# Side-chain replacements in a nanobody against a PilZ domain protein

The target was a PilZ domain-containing protein from Novosphingobium, possibly a single domain of it.

Target sequence: MTTKSPQDIYELAAQEDRSAIRQRISIPAGFRASGTKGFQTAVRDLSLSGFSATAISRIPPRTMCWLTLPEMEALPARVIWWEDGLVGCAFEQLLNPTVLETVLARWRSQGSAPGN

Starting nanobody (VHH): QVQLQESGGGLVQAGGSLRLSCAASGITSITLNVAWYRQTPGKQRERIAIIRFFGRIKYVDSVKGRFTISRDDAKNTMYLQMNSLIPEDTAVYYCNLLQMENGDFVEFWGRGTQVTVSS

Here is the predicted structure of the unmutated complex.
């Protein structure tokens, strides 16, 4: 009987994150882990529920962090993993789907075509 | 609330294969990691395979090349394909989910399934 509840929205976002295929992107962004000044980076994966970005130095799991996408306010997140120069984070609140689509459309258009 | 059910365990001869399944129900939040663990009597439970957030997969060295973790998002089920089994793989195998609920990390475990590899 549950077709459209807040938990159903989280279920859809979780299914999206579990998908094996993600579009490759490179979005310039600010990243700041709690207790640090932060740095400019490139977002490599972006979804309703989170992102990955380049981070040369290890950042411990569970660390509070913030992502600032171009022309947007900082988005609070939590570090899930760090390895091989990438940090993976989950947003504290799901992104608005329209906002996500707009960001992806603007930055994916440069490399949206698969390699010819 | 989240319930995990493993299946597919049993007795198999060395060199054989098994496919374990872990069906998840009651998922209401974001799944951050899915993993398989195993435990032999008298030893601590060992994580042997994990799918991290955004699909990054890691294995312990003892199973690399022989075991494959995967999942089917449509069925909320994850799998462990175990090939080239050896007696040292005999253990109880557990599936594990890590979720974020209201900003907190919450971990869920299955009840386990026995795998016995005879020589």
């Amino acid at each position: 009987m549950t077709t459209k509840s807040p938990q159903d929205i989280y279920e859809l976002a979780a299914q999206e994150d579990r998908s094996a295929i993600r579009q490759r992107i490179s979005i310039p962004a600010g990243f700041r882990a709690s207790g640090t000044k932060g740095f400019q980076t490139a977002v490599r994966d972006l979804s309703l529920s989170g992102f990955s970005a380049t981070a040369i130095s290890r950042i411990p799991p569970r660390t509070m962090c913030w992502l600032t996408l171009p022309e947007m306010e900082a988005l609070p997140a939590r570090v899930i993993w760090w390895e091989d120069g990438l940090v993976g984070c989950a947003f504290e609140q799901l992104l608005n789907p329209t906002v996500l689509e707009t960001v992806l459309a603007r930055w994916r258009s440069q490399g949206s075509a698969p390699g010819n | 609330q989240v319930q995990l059910q493993e299946s597919g365990g049993g007795l198999v001869q060395a060199g054989g294969s098994l496919r374990l399944s872990c069906a998840a129900s009651g998922i209401t939040s974001i799944t951050l990691n899915v993993a398989w663990y195993r435990q032999t009597p008298g030893k601590q439970r060992e994580r042997i395979a994990i799918i991290r957030f955004f699909g990054r997969i890691k294995y312990v060295d003892s199973v690399k090349g022989r075991f494959t973790i995967s999942r089917d998002d449509a069925k909320n089920t994850m799998y462990l394909q175990m090939n080239s089994l050896i007696p040292e793989d005999t253990a109880v195998y557990y599936c594990n989910l890590l979720q974020m609920e209201n900003g907190d990390f919450v971990e869920f475990w299955g009840r386990g399934t026995q795998v016995t590899v005879s020589s």

The site lay mainly on the target's strands, around D45 to S52, R62 and R78 to F91. There, nonpolar I80 and W81 sat among charged neighbours, while helices contributed Y10 and R18. Numbering runs sequentially along each chain and follows no antibody scheme. All structures and binding effects here were computed, and none was measured.

## Step 1. F54Y

F54, in the binder's CDR2, lay against target D45, S47, G50 and F51. With tyrosine there, predicted affinity fell sharply, and the starting design remained the incumbent, the best so far. No reliable binding arrangement emerged, so the contacts could not explain the cost of the added hydroxyl.

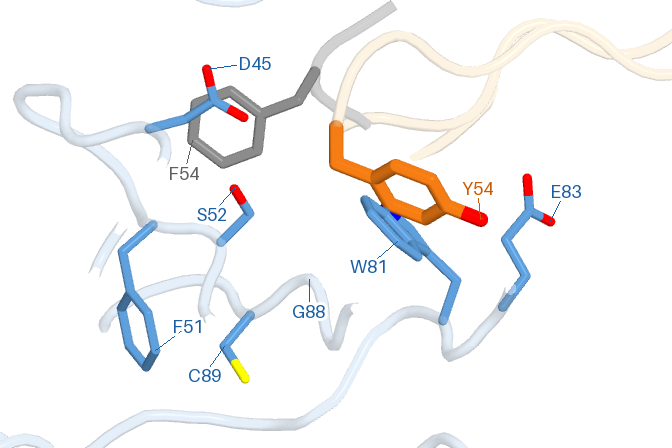
F54Y overlaid on the earlier pose near target D45, F51 and S52, with the old side chain gray, the new one orange and target residues blue. These views use one predicted model apiece and draw its polar contacts as dashes; the discussion ignores those that don't recur across predictions.

## Step 2. F54N

The same binder ring, resting on target G50 and F51, gave way to a small, polar asparagine. Predicted affinity was far lower, and the replacement was dropped. The binder again could not be placed with confidence, perhaps because it had lost a broad packing surface.

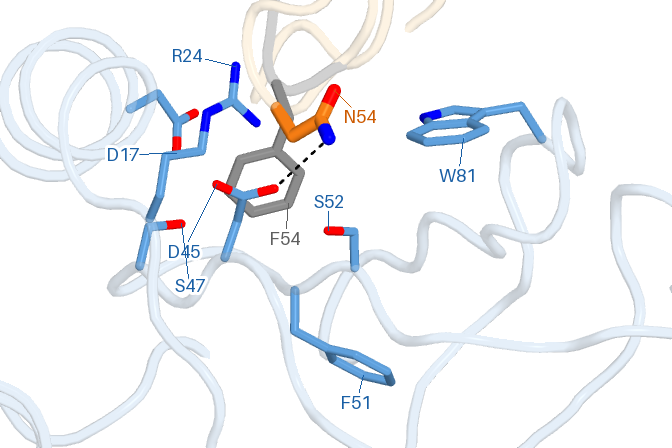
F54N near target D45, S47, F51 and S52.

## Step 3. K58R

K58 in CDR2 only grazed target E83. Arginine left predicted affinity essentially unchanged, so lysine stayed. The new side chain leaned on target E83 and formed salt bridges with it and D84, but the cost of shedding water may have offset these pairings.

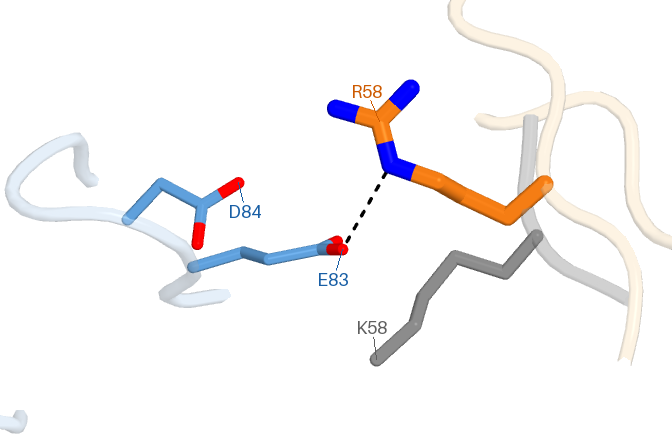
K58R beside target E83 and D84.

## Step 4. R56Y

R56 in CDR2 rested against target W81. Its replacement by tyrosine raised predicted affinity greatly, and this variant became the incumbent.

Y56 kept that contact, reached target L86 and hydrogen-bonded to target D45. Elsewhere, binder F105 gained target V79 and binder F53 lost target A90. Tyrosine probably suited this mixed patch because its ring covered nonpolar side chains while its hydroxyl met a carboxylate.

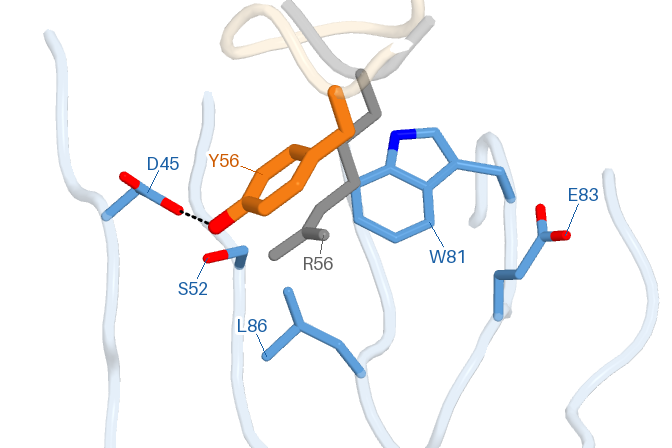
R56Y among target D45, W81 and L86.

## Step 5. R52F and F54N

In CDR2, R52 touched target W81 and formed a salt bridge with E83, while F54 covered the target patch around G50. Replacing both lowered predicted affinity, and neither replacement was kept.

F52 touched target W81 and E83 without the charge pairing, and N54 made only glancing contacts. The binder shifted, and its Y56 exchanged a hydrogen bond to target D45 for one to D84. Either replacement could have been responsible.

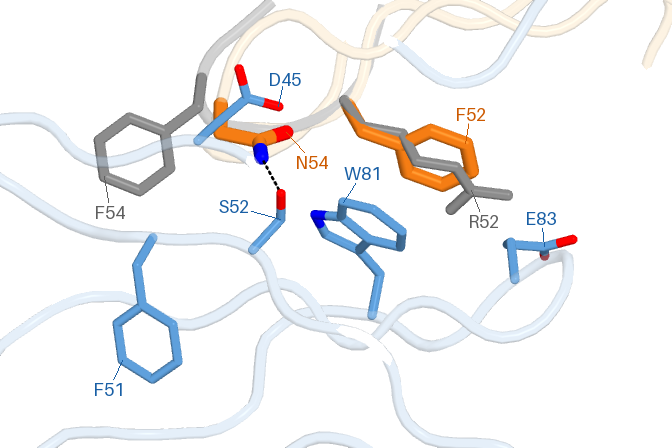
R52F and F54N near target D45, F51, W81 and E83, with the old binder overlaid on the new pose.

## Step 6. F54Y

Tyrosine was tried again, now alongside binder Y56, in place of the ring touching target D45, S47, G50 and F51. Predicted affinity dropped steeply, and the incumbent stood. With no dependable pose, the structural cause remained unclear.

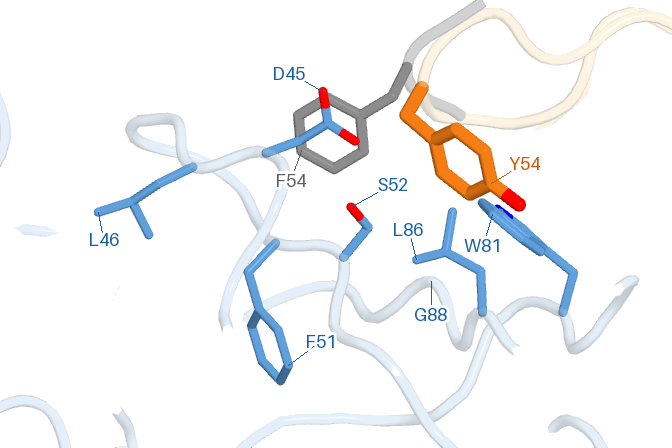
F54Y overlaid on the earlier pose near target D45, L46, F51 and S52.

## Step 7. F53Q and F105L

F53 in CDR2 contacted target S49 and I80. F105 in CDR3 lay against target R62, R78, V79 and I80, with a backbone hydrogen bond to R62. Predicted affinity rose with the two replacements, and both were carried forward.

Q53 stayed against target I80 and hydrogen-bonded to W81 and the backbone of C89. L105 retained packing with target R62, R78 and I80, while binder F54 traded target S47 for S52. The glutamine amide plausibly satisfied polar groups that a phenyl ring could not, although this step alone did not separate the replacements.

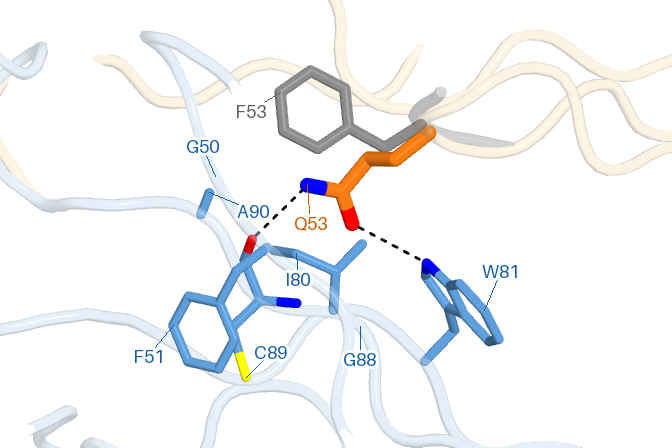
F53Q near target I80, W81 and C89, with the old binder overlaid on the new pose.

## Step 8. S29V

S29 in CDR1 made a backbone hydrogen bond to target Y10. Predicted affinity held steady with valine, which was not adopted. V29 merely brushed target Y10, but binder I30 gained target A14 and binder L98 gained target I80, possibly compensating.

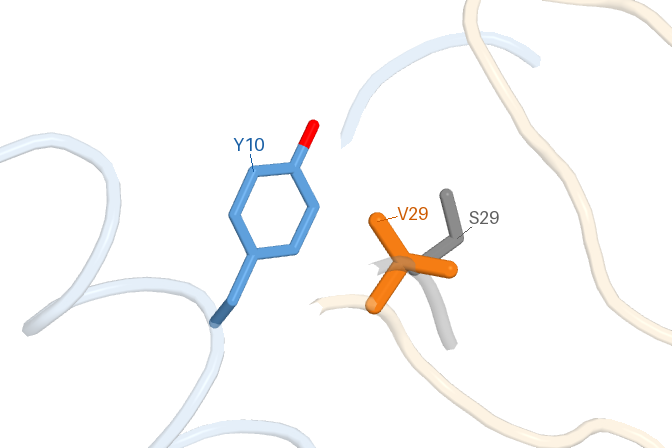
S29V beside target Y10.

## Step 9. N33V and L98D

N33 in CDR1 lightly touched target I80 and W81, and L98 in CDR3 grazed target R62 and I80. Together, the replacements were expected to reduce affinity, and they were discarded.

V33 skimmed target I80, D98 found no lasting partner, and the binder moved, breaking the salt bridge from its framework D73 to target R18. A charge near nonpolar target I80 may have been unfavorable, but its effect was not isolated.

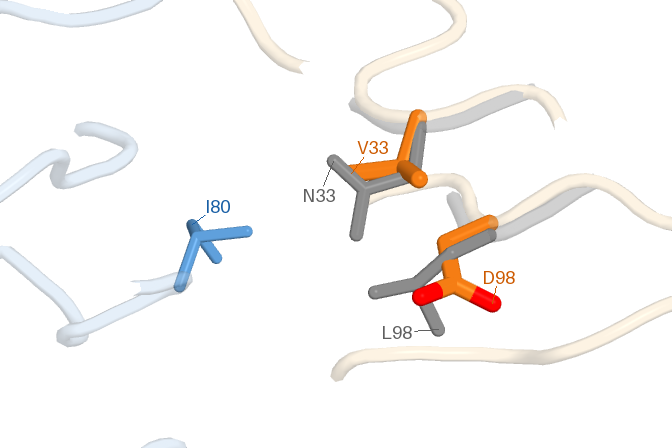
N33V and L98D near target I80, with the old binder overlaid on the new pose.

## Step 10. F54Y

Binder F54 now lay against target D45, L46, G50, F51 and S52. This time tyrosine left predicted affinity about level, and phenylalanine was retained.

Y54 covered much the same patch and hydrogen-bonded to target S47 and the backbones of G50 and F51. A replacement that had twice been very costly was thus tolerated, perhaps because the neighbouring binder Q53 left more room than F53 had.

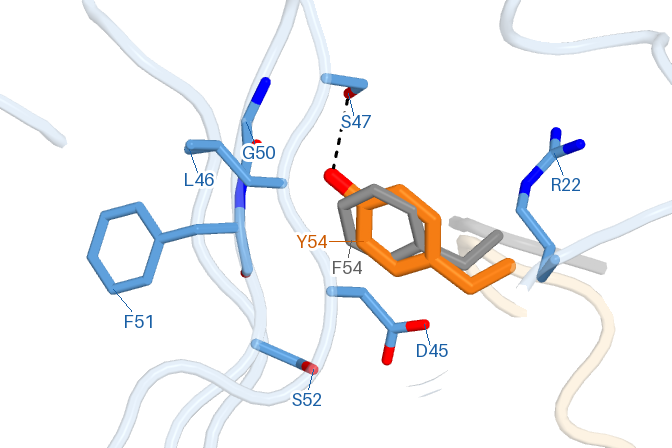
F54Y among target D45, S47, G50 and F51.

## Step 11. T31M and F54W

T31 in CDR1 scarcely reached target Y10, while binder F54 sat on the target stretch from D45 to S52. The pair of replacements made little difference to predicted affinity and was set aside.

M31 had no stable contact. W54 kept most of the packing and added a backbone hydrogen bond to target R22. In the shifted pose, binder Q53 bonded to target S49 instead of W81 and C89, and binder D73 lost its salt bridge. Gains and losses apparently balanced.

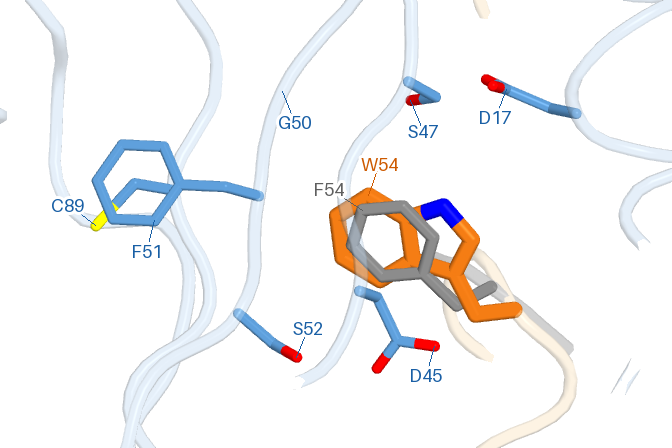
F54W among target D45, G50, F51 and S52.

## Step 12. Q53Y

Binder Q53 touched target I80 and hydrogen-bonded to W81 and the C89 backbone. Predicted affinity was much lower with tyrosine, so glutamine stayed.

Y53 made contacts of its own, including hydrogen bonds to target S49 and a backbone bond to W81. However, the C89 bond vanished and the binder shifted, its I30 losing packing with target Y10, its F54 with S52 and its D73 with R18. The bulky ring probably fitted only at the expense of the wider interface.

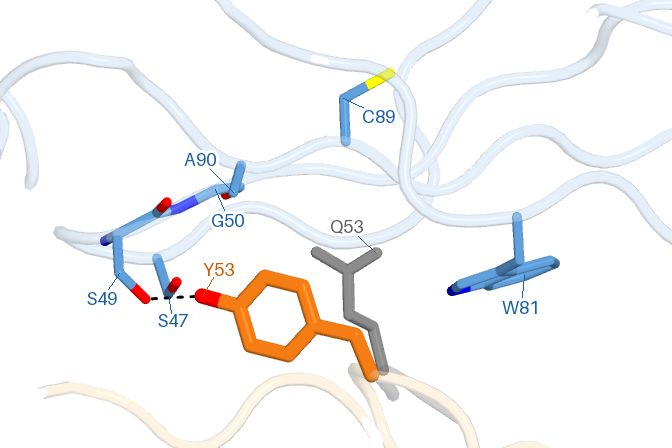
Q53Y near target S49, G50, W81 and C89, with the old binder overlaid on the new pose.

## Step 13. I27L and D104S

I27 in CDR1 rested on target Y10, and D104 in CDR3 just reached target R78. Predicted affinity hardly moved when both were replaced, and the incumbent remained. L27 only brushed target Q7 and Y10, S104 had no persistent contact, and binder F54 regained target S47. Both replaced positions seemed peripheral.

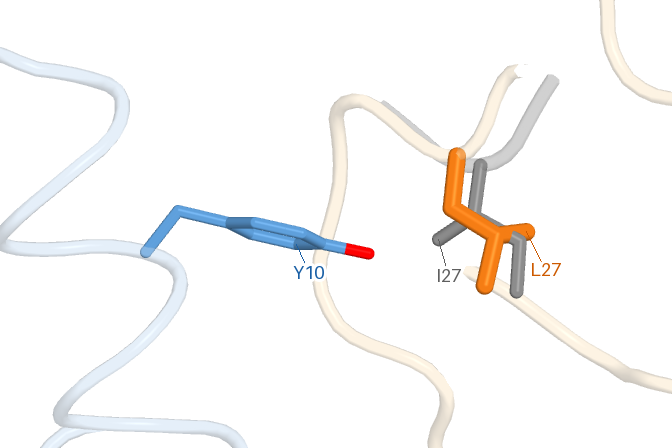
I27L beside target Y10.

## Step 14. L105F

Binder L105 lay against target R62, R78 and I80. Restoring phenylalanine gave a similar predicted affinity, and leucine was kept. The ring touched the same residues, so either nonpolar side chain appeared adequate. This reversal pointed to F53Q as the source of the gain in step 7.

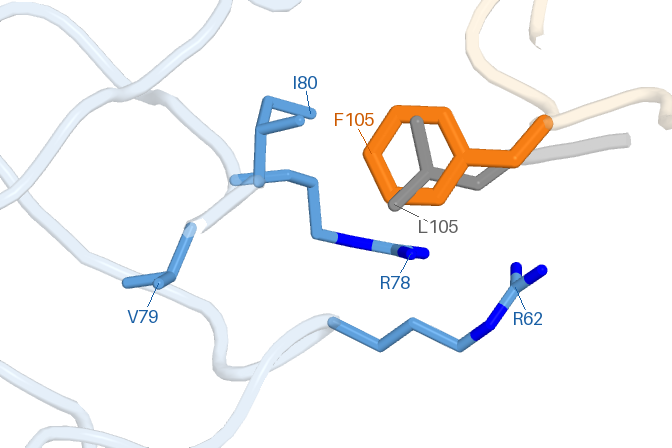
L105F among target R62, R78, V79 and I80.

## Step 15. I30Y and Y56L

I30 in CDR1 contacted target Y10, A13 and S49. Binder Y56 hydrogen-bonded to target R24 and D45 and lay against D45, W81 and L86. Predicted affinity fell with the double replacement, which was rejected.

In an altered pose, Y30 touched target S49 and L94 and bonded to the F91 backbone, L56 kept only target W81, and binder L32 lost target I80. Losing the Y56 hydrogen bonds was a likely cost, though Y30 may have contributed.

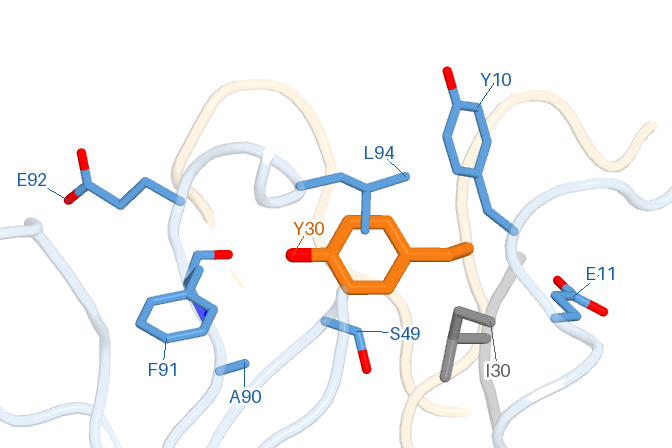
I30Y among target Y10, S49, F91 and L94.

## Step 16. F54G

Glycine removed the binder ring that covered target D45, L46, G50, F51 and S52. This was expected to reduce affinity severely, and the incumbent was unchanged. G54 only skimmed target R22, R24 and D45. Binder Y56 gained a hydrogen bond to target S52, but binder Q53 lost its bond to target W81, suggesting that the ring also steadied its neighbour.

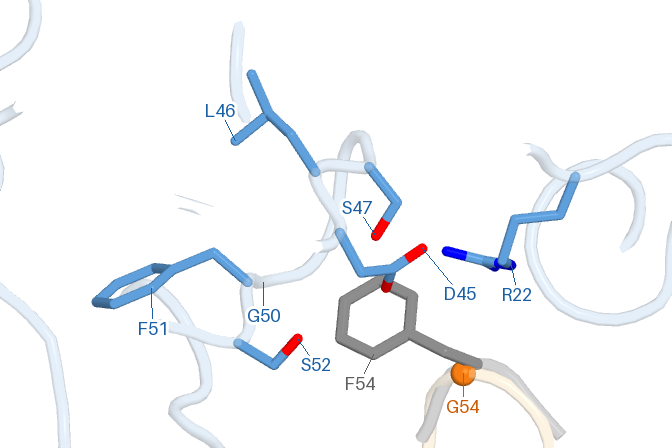
F54G near target R22, D45, G50 and F51.

## The resulting design

The best design came from step 7 and carried F53Q, R56Y and F105L. Its predicted affinity was far higher than that of the start, and its interface was modelled with confidence.

Final sequence: QVQLQESGGGLVQAGGSLRLSCAASGITSITLNVAWYRQTPGKQRERIAIIRQFGYIKYVDSVKGRFTISRDDAKNTMYLQMNSLIPEDTAVYYCNLLQMENGDLVEFWGRGTQVTVSS

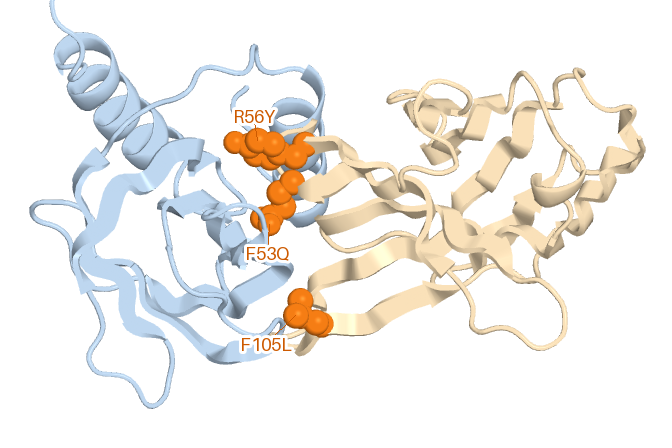
The final complex, with the target pale blue, the binder pale orange and side chains that differ from the start as orange spheres.

## What this target wants from a binder

The predictions favored an interface centred on CDR2. Binder position 56 did best with tyrosine, covering target W81 and L86 while bonding to D45. Position 53 favored glutamine, which bonded to target W81 and the C89 backbone. Position 54 called for an aromatic ring over target G50 and F51, with phenylalanine the safest, since tyrosine was tolerated only after step 7.

In support, binder position 105 accepted leucine or phenylalanine against target I80, and binder R52 and D73 formed salt bridges with target E83 and R18, respectively. Extra salt bridges from position 58 brought no predicted gain.

The predictions argued against small side chains at binder position 54 and aromatic ones at 53. More tentatively, because the evidence came from paired replacements, they disfavored aspartate at 98, leucine at 56 and loss of the charge at 52.